# Design review: a minibinder for a Crocosphaera STAS/SEC14 domain-containing protein

Target sequence: MLKLLPMDIEKAIAIKVSGKLNKSDINEVIKAVEEKFLQSEQVSIYVEVDTFGGITLDALIADLKFALPNFKRFSKKAVITEKKWIERWIEIADPLFPSIQVRHFTHEQKAEAIAWLKT

Starting binder sequence: SELTKSERQAIAIGAALSPFFFPFFAAVKAGDGPISKKELEEYERTTVNIVKEWLKKEGIPLNN

The two are predicted to dock like this:
Amino acid sequence: MLKLLPMDIEKAIAIKVSGKLNKSDINEVIKAVEEKFLQSEQVSIYVEVDTFGGITLDALIADLKFALPNFKRFSKKAVITEKKWIERWIEIADPLFPSIQVRHFTHEQKAEAIAWLKT
Amino acid sequence: SELTKSERQAIAIGAALSPFFFPFFAAVKAGDGPISKKELEEYERTTVNIVKEWLKKEGIPLNN
Repeated sequence: MLKLLPMDIEKAIAIKVSGKLNKSDINEVIKAVEEKFLQSEQVSIYVEVDTFGGITLDALIADLKFALPNFKRFSKKAVITEKKWIERWIEIADPLFPSIQVRHFTHEQKAEAIAWLKT
Repeated sequence: SELTKSERQAIAIGAALSPFFFPFFAAVKAGDGPISKKELEEYERTTVNIVKEWLKKEGIPLNN
């Protein structure tokens, strides 16, 4: 399940992930991002991960097929999770795509994540 | 089997550039999700193929 969260950051989309993601979940986020693209050249993403029950293969494909061609339109992504090994993957990606900044925060650091997205 | 350097780079690129792809890998790698090793390998292969084809189309090289 994926939910759009209310967030008072003008150029950001906030989502919360819990349980399993399907293609309908992906399409809803894509629609929200595309609507935000009408308002701003650059969009930031805030993602809270509570629990994760998997993703359907067609949802994974739809996500990648949308995100990759639009990569220059994303500026910051804050990922809220307790799982610190995520930092290893961020370190691999950072030098390859310096146009996007990705940071990891714990659930206790949500205010810090929001402050970072405003900078 | 372990991922090659270029496969790890492709997966990391997908995770960084996708709005929510990274929550999937974070949960699965930490053992939080009910996904088999076989399913994980299929998802990794699919991601690698899509990202590498996209990089080739864009003219963006990966280092091996």

All structures and binding effects described here are computed predictions rather than measurements.

## The first loop and the second helix

The first mutant changes binder Phe22 to Arg, at a second-helix position with no consistent target contact. Predicted binding holds steady, and the starting design remains the parent. Arg22 reaches target Trp89, Val102 and Ile90, hydrogen bonding to the Ile90 backbone, but losses along the binder's first helix may offset this.

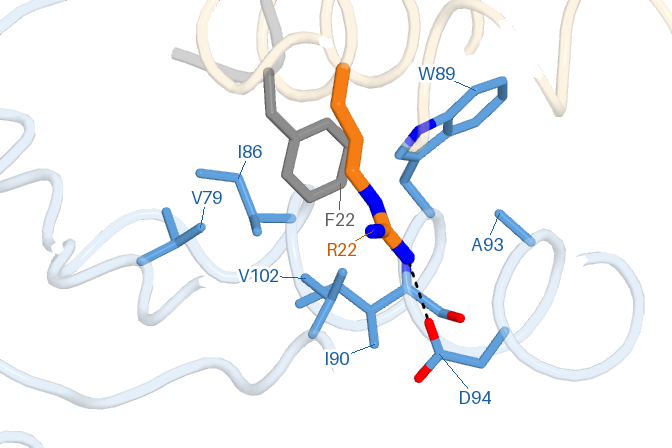
Phe22 to Arg near target Trp89, Ile90 and Val102, with the old side chain gray, the new one orange and target residues blue. In every panel, a dashed line is a polar contact in that particular model; a bond that most other predictions lack is treated as absent in the text.

In the first loop, binder Pro19 to Leu replaces a residue touching target Ile45, Ala67 and Phe74. Of parent and mutant, the better predicted binder is the mutant, which becomes the parent. Leu19 meets target Asp63, Phe66 and Phe74, and binder residues 19 and 20 gain backbone hydrogen bonds to Asp63. The likely advantage is a backbone NH, which proline lacks.

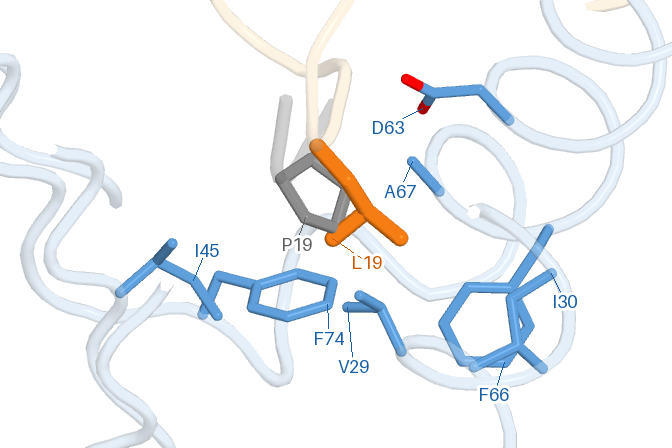
Pro19 to Leu, with target Asp63, Phe66 and Phe74.

The next mutant pairs binder Phe22 to Tyr with Lys29 to Asp. In this parent, Phe22 touches target Ile86, Trp89 and Ile90, while Lys29 touches Trp89. Calculations indicate that the pair is neutral toward complex formation, so the parent stays. Tyr22 keeps only Ile86 and Asp29 meets target Trp85, suggesting that the old contacts are dispensable.

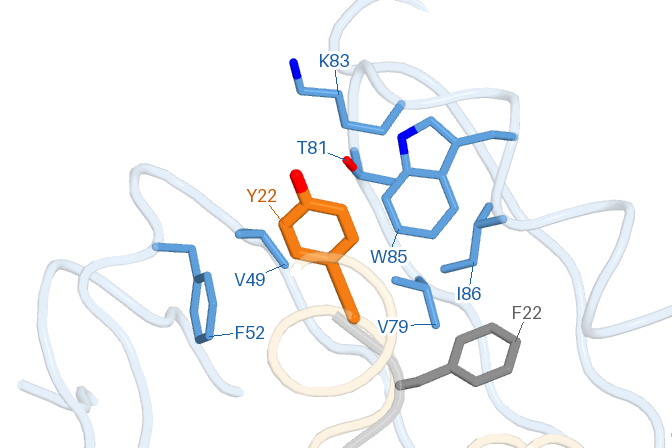
Phe22 to Tyr, with target Phe52, Trp85 and Ile86.

Binder Phe21 to Val comes with Phe22 to Gly. Phe21 rests on target Leu60 and makes a backbone hydrogen bond to Asp63; Phe22 lies against target Ile86, Trp89 and Ile90. The computed verdict is beneficial, and both changes carry forward. Val21 keeps its predecessor's interactions and adds packing against target Asp63 and Leu64, while Gly22 only grazes Trp89. Less bulk may let this segment settle better, though neither change can be credited alone.

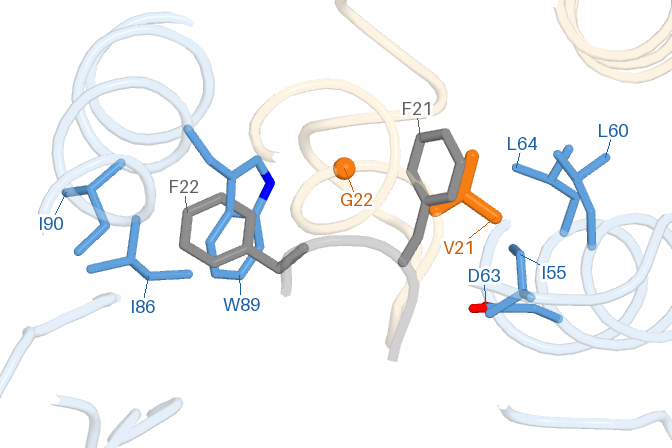
Phe21 to Val and Phe22 to Gly, with target Leu60, Asp63, Leu64 and Trp89.

Binder Leu19 to Met alters a side chain now touching target Asp63 and Phe74. In the model, the mutant seems to bind about as strongly as the parent, which is retained. Met19 preserves the backbone bond and reaches target Val29 and Ile45, so another flexible hydrophobic residue appears acceptable.

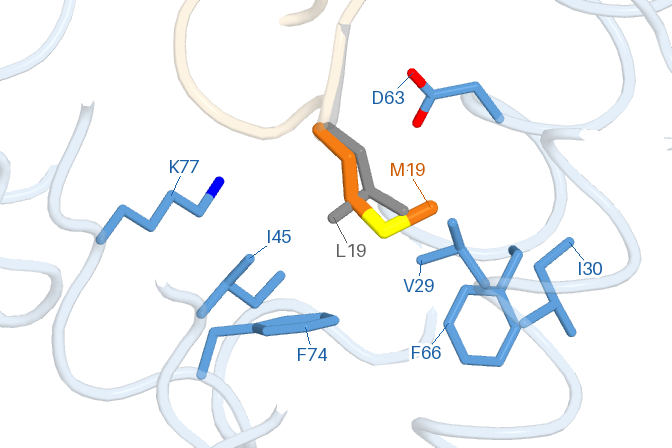
Leu19 to Met, with target Val29, Ile45 and Asp63.

Binder Leu19 to Arg puts a charge at the same site, beside target Asp63 and Phe74. Predicted binding worsens, and leucine stays. Arg19 keeps the backbone bond and adds a salt bridge to Asp63, but it also lies against target Ile45 and Phe66. Burying a charge among these nonpolar groups probably costs more than the bridge returns.

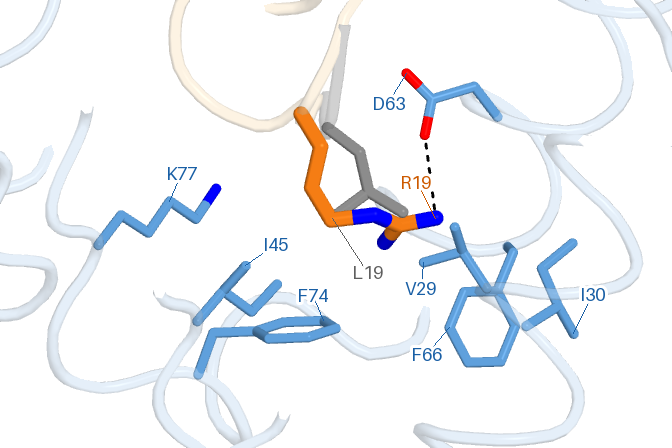
Leu19 to Arg, with target Ile45, Asp63 and Phe66.

## Around target Phe52 and Trp89

Binder Phe24 to Val shrinks a second-helix residue that covers target Phe52, Gly54 and Ile55. Neither parent nor mutant is the better predicted binder, so Phe24 remains. Valine reaches the same residues, implying that this patch does not require an aromatic ring.

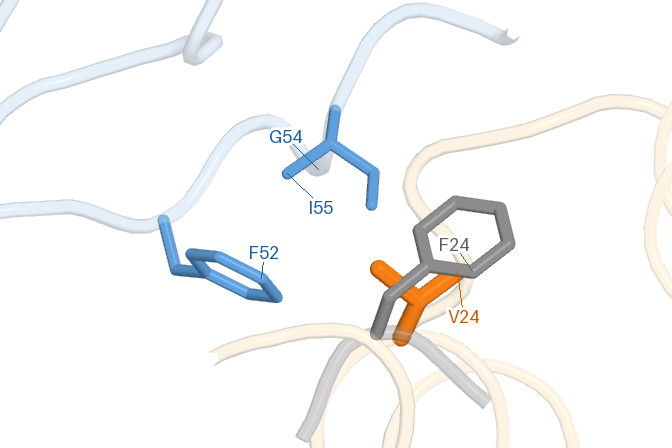
Phe24 to Val, with target Phe52, Gly54 and Ile55.

Binder Ala16 to Gly accompanies Ala26 to Leu. Ala16, in the first helix, touches target Ala93 and Phe97; Ala26, in the second, touches target Trp89. Calculations indicate that the pair disfavors complex formation, and it is dropped. Gly16 makes only glancing contacts, while Leu26 spreads over target Trp85, Arg88, Trp89 and Ile92. Glycine may cost packing and helix stability, or leucine may crowd the site.

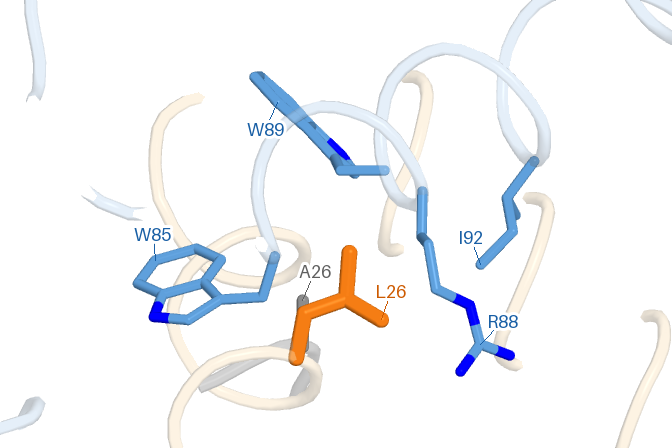
Ala26 to Leu, with target Trp85, Arg88, Trp89 and Ile92.

Binder Phe24 to Met revisits the contact with target Phe52, Gly54 and Ile55. The computed effect is inconsequential, leaving the parent in place. Met24 still covers Phe52 and Ile55, again suggesting tolerance for different hydrophobic shapes.

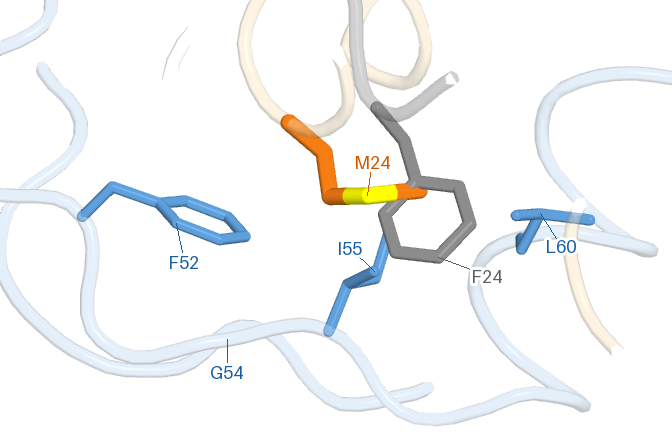
Phe24 to Met, with target Phe52, Gly54 and Ile55.

In the second loop, binder Gly33 to Val adds a side chain where there is no lasting target contact. The mutant is predicted to bind more strongly than the parent and replaces it. Val33 lies against target Phe52, Gly53 and Gly54, probably burying loop surface that those glycines leave accessible.

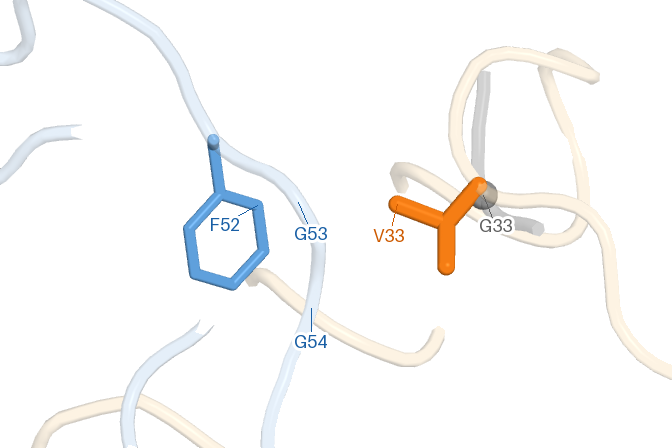
Gly33 to Val, with target Phe52, Gly53 and Gly54.

## Along the target helix bearing Asp63

Binder Trp54 to Tyr changes a third-helix residue that rests on target Leu68 and Phe71. Predicted binding is steady, and tryptophan stays. Tyr54 touches target Leu68 and Pro69 and hydrogen bonds to the Leu68 backbone, which may compensate for leaving Phe71.

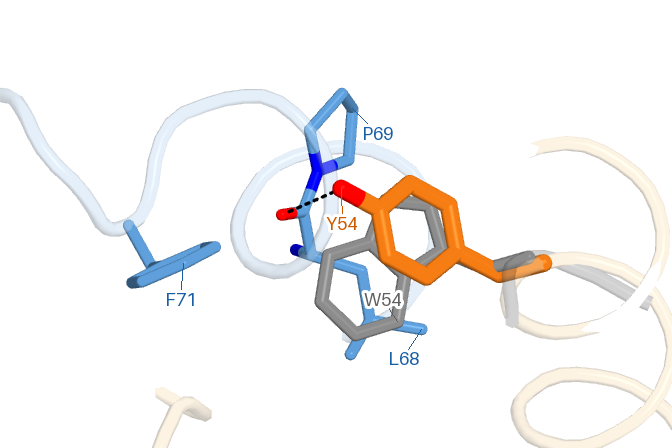
Trp54 to Tyr, with target Leu68, Pro69 and Phe71.

Binder Ser18 to Tyr enlarges a first-loop residue whose backbone hydrogen bonds to target Lys77. Of the two designs, the parent is by far the better predicted binder and is kept. Tyr18 loses that bond and presses against target Leu60, Asp63 and Leu64, while binder Leu19 and Phe20 shift their contacts. The ring probably displaces a closely fitted loop.

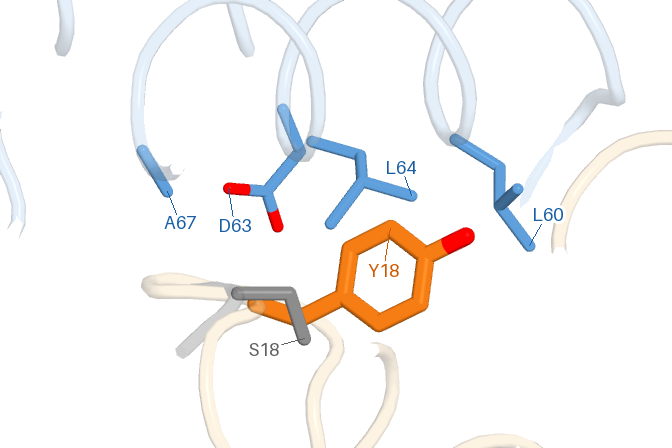
Ser18 to Tyr, with target Leu60, Asp63 and Leu64.

Binder Ala15 to Asp is combined with Tyr43 to Ile. Ala15, in the first helix, makes a backbone hydrogen bond to target Trp89. Tyr43, in the third, packs against target Ile55, Thr56, Leu57 and Leu60 and hydrogen bonds to the backbones of Ile55 and Leu57. Calculations indicate that the pair strongly disfavors complex formation, so neither is kept. Ile43 retains only Leu60, while Asp15 keeps its bond but sets a charge against Trp89. Losing the tyrosine's network is a plausible cause, although the aspartate may also contribute.

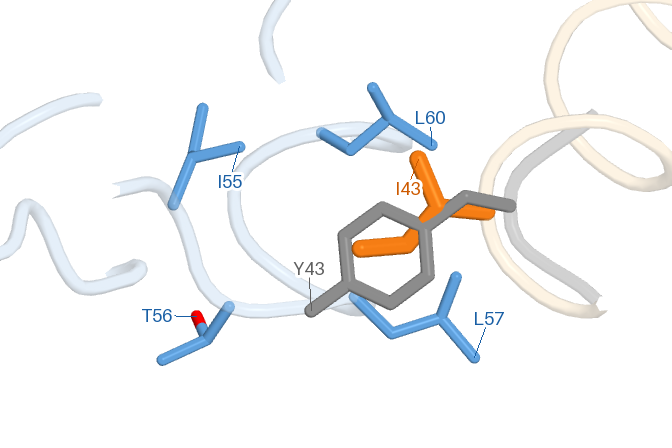
Tyr43 to Ile, with target Ile55, Thr56, Leu57 and Leu60.

## The flanking helices and the second loop

Binder Ala16 to Tyr comes with Thr46 to Leu. Ala16 touches target Ala93, Leu96 and Phe97; Thr46, in the third helix, touches target Leu57, Leu60 and Ile61. The computed verdict is inconsequential, and the parent stands. Tyr16 packs more widely and forms hydrogen bonds with target Lys77, Asp94 and the Ile100 backbone, whereas Leu46 keeps only Leu57. A gain at one site may cancel a loss at the other.

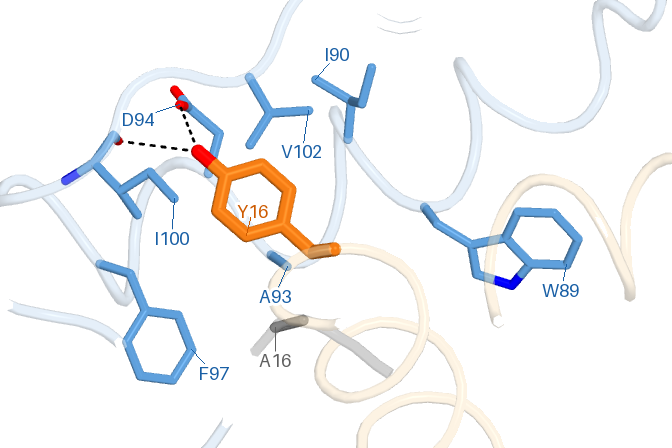
Ala16 to Tyr, with target Ala93, Asp94, Phe97 and Ile100.

Binder Gly14 to Glu changes a first-helix residue that just brushes target Leu64. The mutant is expected to bind less strongly than the parent and is set aside. Glu14 likewise makes little contact, so the contacts do not clearly explain the result, though a charge may be poorly accommodated beside Leu64.

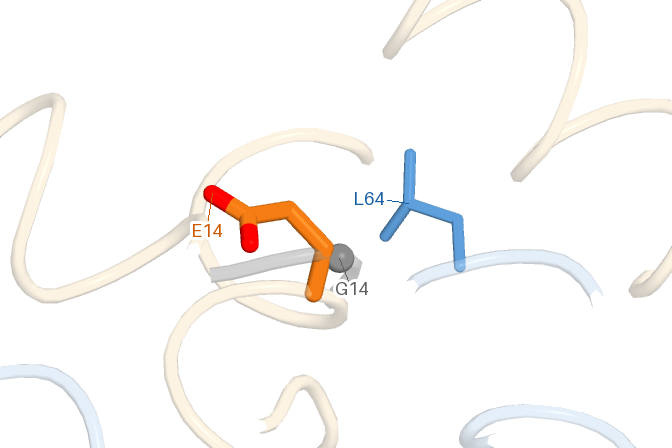
Gly14 to Glu, with target Leu64.

Binder Asp32 to Gln neutralizes a second-loop residue that forms a salt bridge with target Lys83 and a hydrogen bond with target Trp85. Predicted binding stays about level, and aspartate is retained. Gln32 loses both bonds but still touches Trp85; competition from water may limit what those bonds are worth.

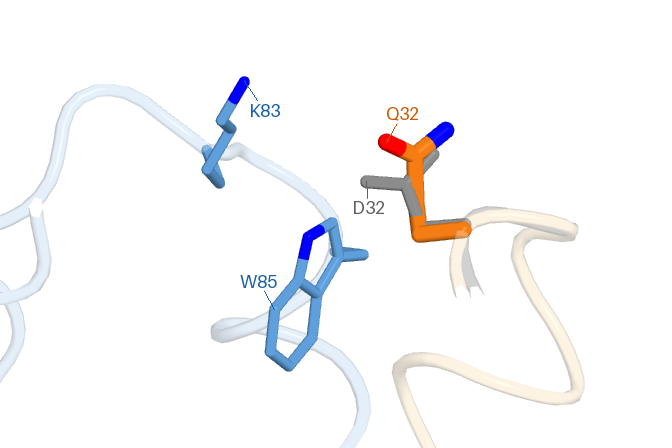
Asp32 to Gln, with target Lys83 and Trp85.

## The interface as a whole

The best design carries Pro19 to Leu, Phe21 to Val, Phe22 to Gly and Gly33 to Val. It is predicted to bind far better than the start, with a confidently modelled interface.

Its sequence: SELTKSERQAIAIGAALSLFVGPFFAAVKAGDVPISKKELEEYERTTVNIVKEWLKKEGIPLNN

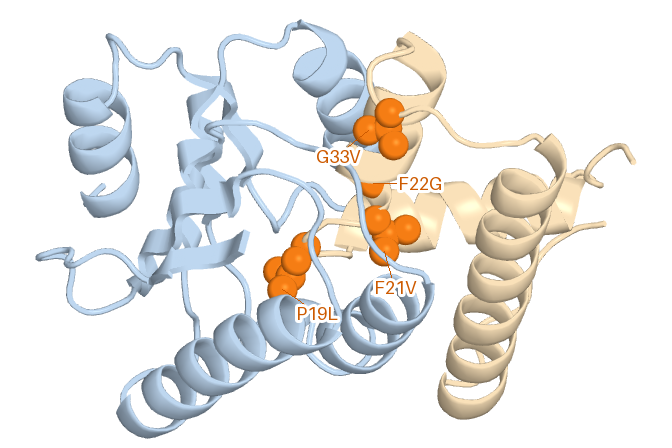
The final complex, with the target pale blue, the binder pale orange and side chains that differ from the start as orange spheres.

The predictions favor a closely fitted segment at binder positions 18 to 21, with backbone hydrogen bonds to target Lys77 and Asp63. That means a small serine at 18, leucine or methionine at 19, and Phe20 (never varied) lodged among target Ile15, Val17, Leu21 and Ile26. Binder Val21 and Gly22 are favored as a pair.

Against the target loop around Phe52, the models prefer valine to glycine at binder position 33 and accept phenylalanine, valine or methionine at 24. They support keeping binder Tyr43, on the evidence of a paired change, and tolerate tryptophan or tyrosine at 54 and aspartate or glutamine at 32.

In the binder, the predictions discourage a bulky ring at 18, proline or arginine at 19, glutamate at 14, and the pairings of Gly16 with Leu26 and Asp15 with Ile43. Overall, they favor well-fitted nonpolar side chains and an intact set of backbone hydrogen bonds over added bulk or charge.